# Side-chain changes in a minibinder against a HigA family antidote protein

The starting design is a 93-residue helical minibinder that lays its third helix across a mostly helical surface of the target, a HigA family addiction module antidote protein from Bacteroidales. All structures and binding effects described here are computed, not measured.

Target: MNELTAYIPTHPGAVIKEELEYRQISQKKFAELVSMPYSMLNEILNGKRPVSAEFALSVEAALGISADLLGRMQTRYNFTLARKDQKTLARLDAIRNICASLL

Starting design: SDPLIDSFQKVAAELLAELIKLVKANKNKKVRLAILKKQIAKLQKAYAEHKEKAGGDQDKRNLLEEIAFVSKVKAEKAYRLIDEAIEAELANQ

In silico complex, binder last:
Amino acid sequence: MNELTAYIPTHPGAVIKEELEYRQISQKKFAELVSMPYSMLNEILNGKRPVSAEFALSVEAALGISADLLGRMQTRYNFTLARKDQKTLARLDAIRNICASLL
Amino acid sequence: SDPLIDSFQKVAAELLAELIKLVKANKNKKVRLAILKKQIAKLQKAYAEHKEKAGGDQDKRNLLEEIAFVSKVKAEKAYRLIDEAIEAELANQ
């Protein structure tokens, strides 16, 4: 990992997963608490599904973790991955070329 | 790289390394928990100091908050794993 900055940001689901383990709350019990299917919760906690605003608010209510912080972590994670994705970079370059020809 | 952000990341890493050393050295469960709480308090104090240095720079303040939170979670994880290992060893006596 680059020690100078968080260029590979942590998915907020991973942090929530560790907090549940620290507090000894099972994923199944937490899914029940927040009225979410277990499989959906498991995907979030393993970074396979984004943390939504509604879920972040549920986590704040249950665990006291700032929903705003979780949302910012998710946004930074999404953009960091998207900016490194070669298919996305190629598409953005094509967009820039089209828009430059319109000027 | 931002020097303020780099400075805080270094402090957080040093606090984690110190936590691991101190918790591994202690057989008393209540003392290990007290060590965790003290290291988290040091992390929060360092966060507050770096946040003050960031002033009104909201982007730096937001990133400092994220680093502080992730670092706290890393400390709790390290504490939990070490505490569980020590307790399991003591239970086998």

At the center, binder F69 rests among target V15, I65, L69 and M73. On one side, binder E65 and E66 pair with target R72 and R76. On the other, binder K72, K77 and R80 meet the target's acidic E18, E19 and E21, while binder L36 and Y79 lean against target Y22.

Each step modifies the reference, meaning the best design so far, and is compared with it.

## N62→R + V73→A

The calculation strongly disfavors this pair. In the reference, binder N62 touches target R72, and binder V73 lies against target V15 and E18. The variant has no reliable placement. Repulsion between the new arginine and target R72 is a plausible cause, but the changes are not separated.

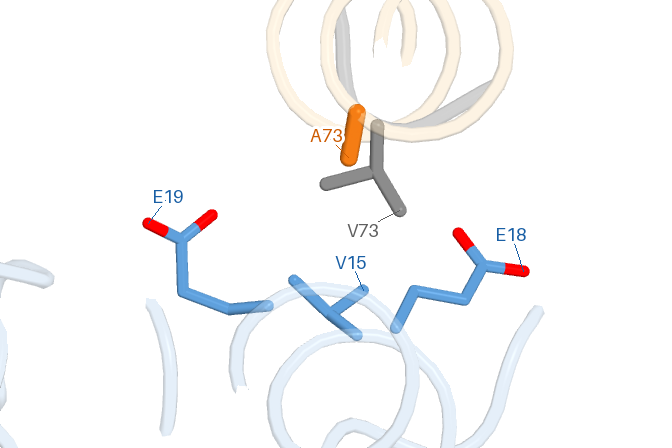
V73→A beside target V15, E18 and E19, with the old side chain gray, the new one orange and target residues blue. Throughout, dashed lines are the polar contacts of just the one model drawn; the text goes by what most predictions agree on, which may be fewer bonds.

## R80→S

The predicted effect is strongly negative. Binder R80 forms salt bridges with target E18 and E21, and its replacement leaves the binding mode uncertain. Short, neutral serine probably cannot hold this acidic patch.

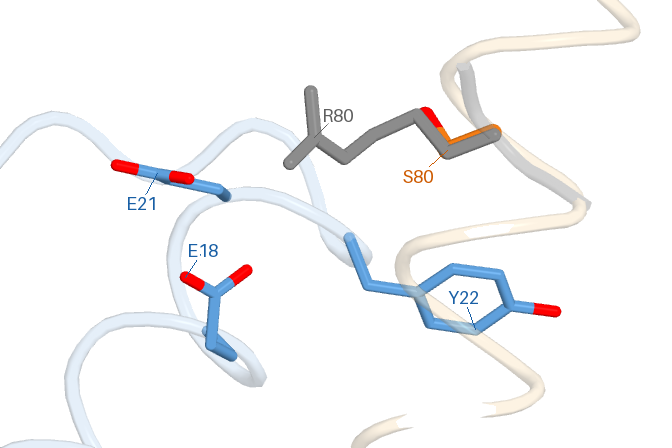
R80→S overlaid on the reference pose, with target E18, E21 and Y22.

## E76→F + R80→T

Together these are heavily disfavored. Phenylalanine removes a negative charge near target E19, but threonine removes the arginine that bridges target E18 and E21. No dependable pose emerges. Given the previous step, losing binder R80 could be explanation enough.

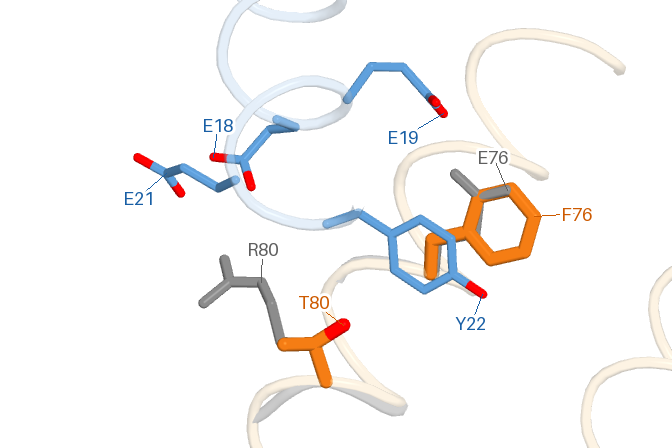
E76→F + R80→T overlaid on the reference pose, with target E18, E19, E21 and Y22.

## E66→P

Proline has a large negative predicted effect. Binder E66 lies against target M73 and pairs with target R76, whereas the variant cannot be placed with confidence. Proline lacks both the charge and a backbone hydrogen-bond donor, so it may also distort helix 3.

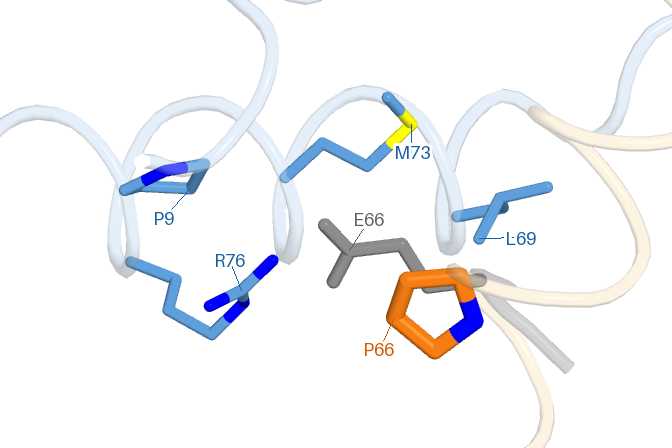
E66→P overlaid on the reference pose, with target P9, L69, M73 and R76.

## E76→H + K77→R

This combination is disfavored by the calculation. Binder H76 still touches target Y22 and no longer puts an acid beside target E19, while binder R77 preserves the salt bridge to target E18. These contacts do not explain the decline.

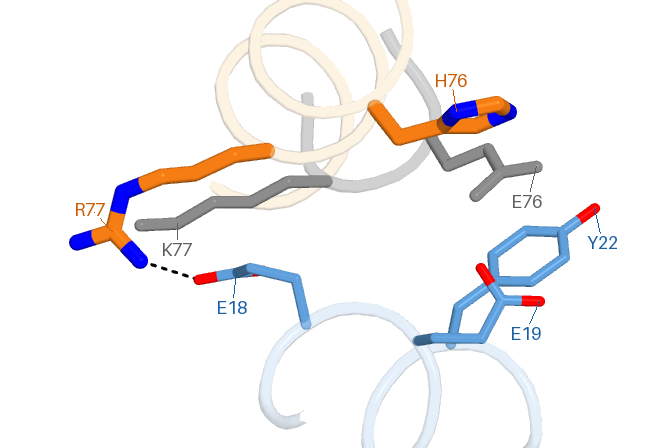
E76→H + K77→R with target E18, E19 and Y22.

## Q9→M + I67→M

The predicted effect is positive, and both changes enter the reference. Previously, binder Q9 on helix 1 only grazes target E3 and L4, and binder I67 on helix 3 has no consistent partner. Both methionines reach Y7 in a target loop. Flexible nonpolar chains suit an aromatic ring, which may explain the gain, though neither change can be credited alone.

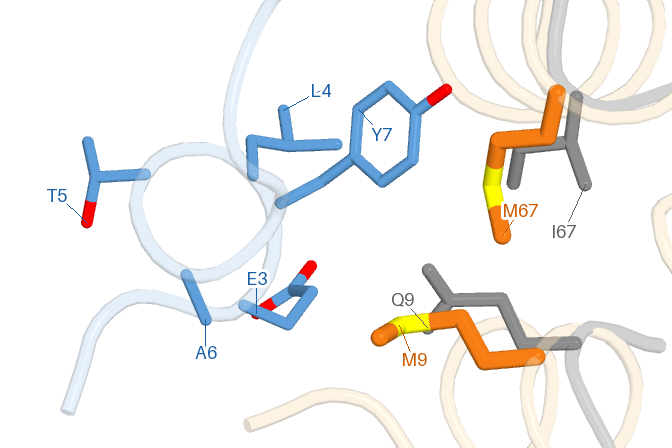
Q9→M + I67→M with target E3, L4, T5, A6 and Y7.

## D2→A + F69→Q

The pair is strongly disfavored. Binder D2 only brushes target E3, whereas binder F69 occupies the hydrophobic patch of target V15, I65, L69 and M73. The variant has no trustworthy pose. A polar amide on that patch is the likelier cause, although it is not tested alone.

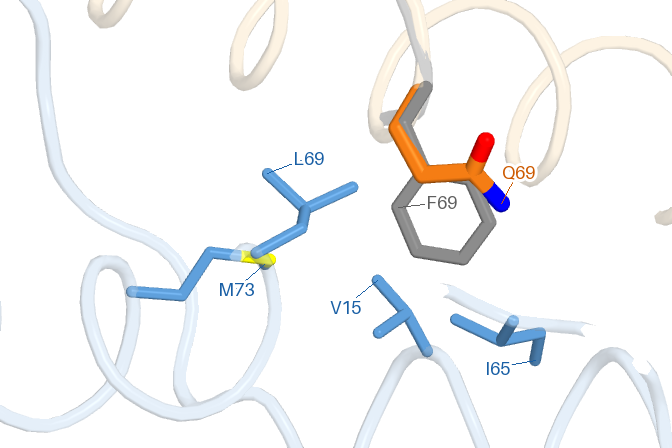
F69→Q overlaid on the reference pose, with target V15, I65, L69 and M73.

## L33→K + E76→K

The calculation favors these changes, and both are carried forward. Binder position 33 gives up a faint contact with target Y22. At binder position 76, a like-charge encounter with target E19 becomes a salt bridge, and contact with target Y22 remains.

Elsewhere, binder K72 and V73 lose their interactions with target E19, and binder Y79 leaves target Y22. The charge reversal plausibly outweighs these losses, but K33 may also contribute.

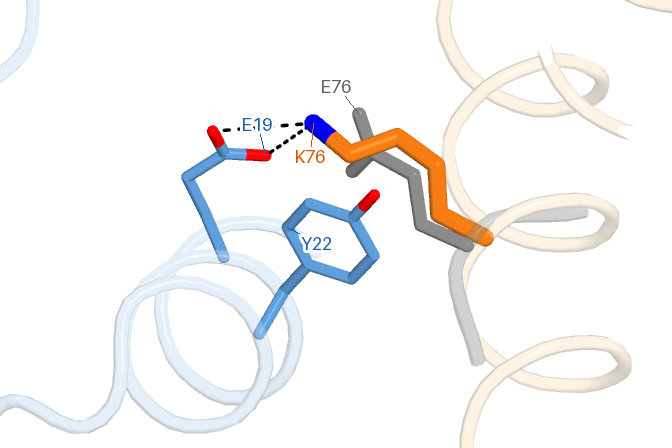
E76→K with target E19 and Y22.

## E66→S

Serine here is strongly disfavored. In the current reference, binder E66 hydrogen-bonds to target Y7, lies against it and target M73, and pairs with target R76. Serine merely skims target L69 and M73, and binder F69 also loses target M73. As with proline, the result suggests that glutamate's reach and charge matter.

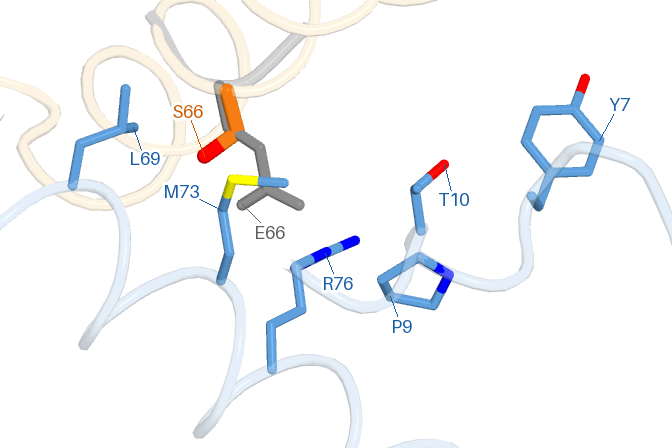
E66→S with target Y7, P9, T10, L69, M73 and R76.

## M9→I

This change has a negative predicted effect. Binder M9 rests against target A6 and Y7, but isoleucine makes no lasting contact. Target Y7 also loses its contact with binder L63 and its hydrogen bond with binder E66. The shorter, β-branched chain probably cannot span the gap.

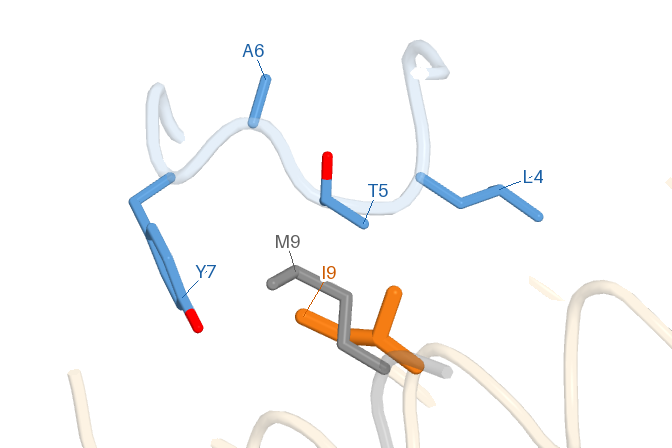
M9→I with target L4, T5, A6 and Y7.

## M9→Q + N62→D

The predicted effect is essentially neutral, and the reference stands. Binder Q9 touches target A6 and Y7 as methionine does, and binder D62 keeps asparagine's contact with target R72 without forming a salt bridge. Length may matter more than hydrophobicity at position 9, unless the two changes offset each other.

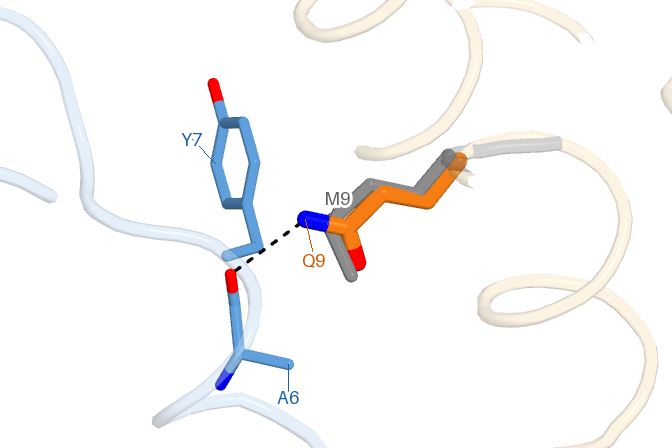
M9→Q with target A6 and Y7.

## E65→V

The calculation heavily disfavors valine. Binder E65 runs alongside target L69 and forms a salt bridge with target R72, while the variant finds no convincing pose. Valine cannot supply that charge and is a poorer helix former, either of which could contribute.

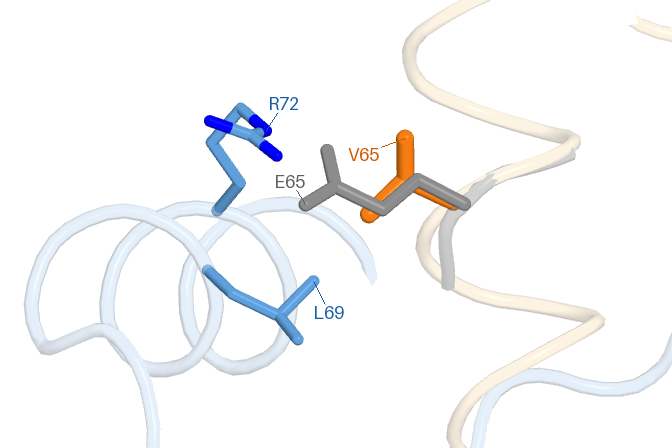
E65→V overlaid on the reference pose, with target L69 and R72.

## F69→L + K76→I

The combined predicted effect is strongly negative. The binder's new leucine keeps target V15 and L69 but misses target I65 and M73. Binder I76 still touches target Y22 but cannot pair with target E19, which returns to binder K72. The binder also shifts, and its M9 and L63 lose target Y7. Both a smaller central side chain and a lost charge could be responsible.

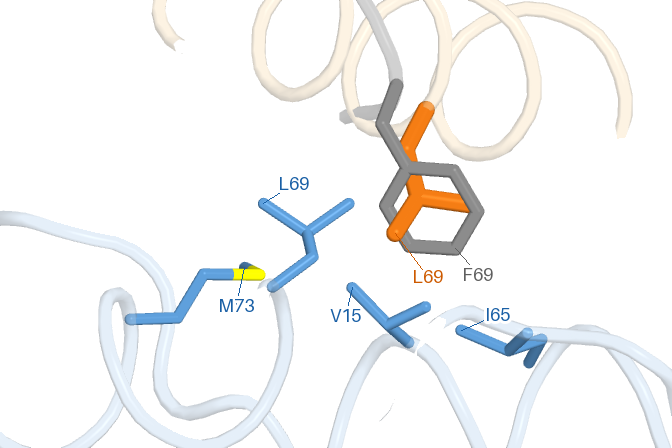
F69→L with target V15, I65, L69 and M73.

## E66→L + K77→L

The two leucines are disfavored by a wide margin. In the reference, binder E66 engages target Y7, M73 and R76, and binder K77 touches target E18. The variant's placement is unresolved. Losing the salt bridge to target R76 would fit the proline and serine results, though K77→L may add to the cost.

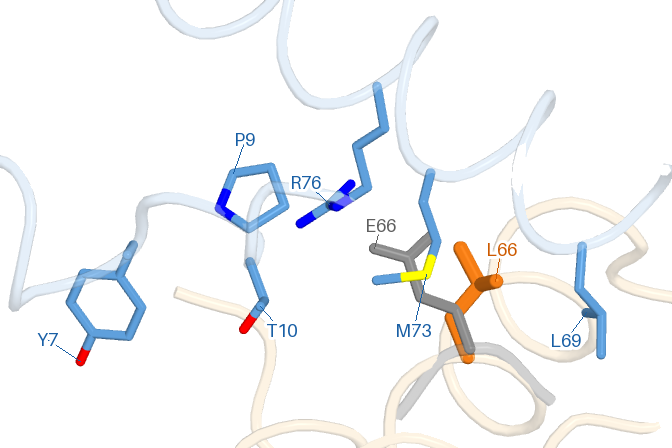
E66→L with target Y7, P9, T10, L69, M73 and R76.

## E65→M + V70→K

A large negative effect is predicted. Methionine removes the acid that pairs with target R72, and lysine puts a long, charged chain where binder V70 meets target T10. Either could be costly, and there is no reliable pose to inspect.

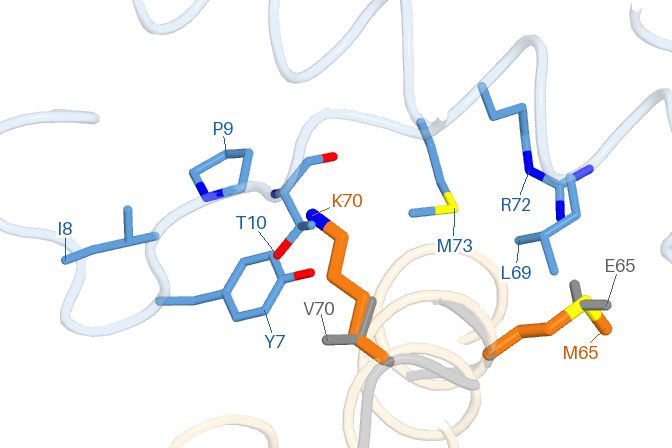
E65→M + V70→K overlaid on the reference pose, with target Y7, I8, P9, T10, L69, R72 and M73.

## L63→Y

Tyrosine is disfavored by the calculation. Binder L63 touches target Y7 and R76. The larger ring keeps R76 but exchanges Y7 for target L4 and T5. Target Y7 also loses binder M9 and the hydrogen bond from binder E66. New contacts, including binder I5 with target L4, apparently do not compensate.

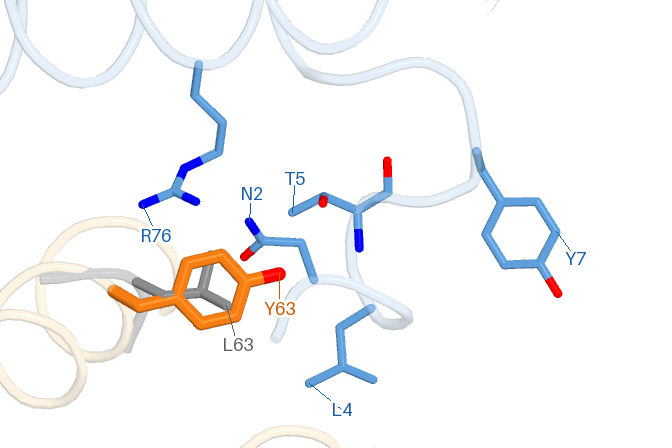
L63→Y with target N2, L4, T5, Y7 and R76.

## V73→G

Glycine is favored by the calculation and joins the reference. Binder V73 sits against target V15 and E18, which glycine hardly reaches. Farther away, binder D2 gains contact with target L4 and a backbone hydrogen bond to target Y7, and binder I5 also meets Y7. That tyrosine loses binder M67 and its hydrogen bond with binder E66.

Glycine usually destabilizes helices, and the local contacts do not explain the gain. Removing the side chain may let the binder settle differently against the target's N-terminal segment.

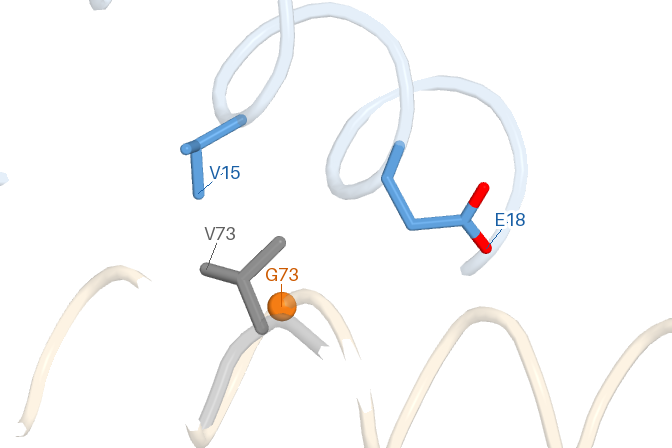
V73→G with target V15 and E18.

## Q9→M + L33→K + I67→M + V73→G + E76→K

The best design overall carries these changes. The calculation strongly favors it over the start, and its interface is predicted with confidence.

Final design: SDPLIDSFMKVAAELLAELIKLVKANKNKKVRKAILKKQIAKLQKAYAEHKEKAGGDQDKRNLLEEMAFVSKGKAKKAYRLIDEAIEAELANQ

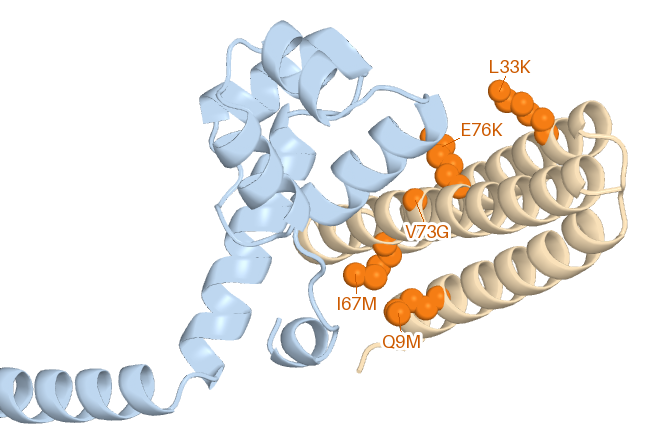
The final complex, with the target pale blue, the binder pale orange and side chains that differ from the start as orange spheres.

## What the target wants from a binder

The predictions favor a large hydrophobic center flanked by complementary charges. Binder F69 supplies the center, covering target V15, I65, L69, L70 and M73. On one flank, glutamates at binder positions 65 and 66 pair with target R72 and R76. On the other, long basic side chains are preferred, with binder K76 meeting target E19 and binder R80 meeting target E18 and E21. Binder L36, K76 and Y79 surround target Y22.

The predictions also favor covering target Y7, which binder D2, I5, D6, M9 and L63 do in the final design. A long, unbranched chain suits binder position 9, leucine is preferred to tyrosine at 63, and glycine is preferred to valine at 73 in this setting.

The clearest things to avoid are uncharged replacements for binder E65, E66 or R80, each strongly disfavored alone. Smaller or polar residues at binder position 69 also look unfavorable, although that evidence comes only from paired changes.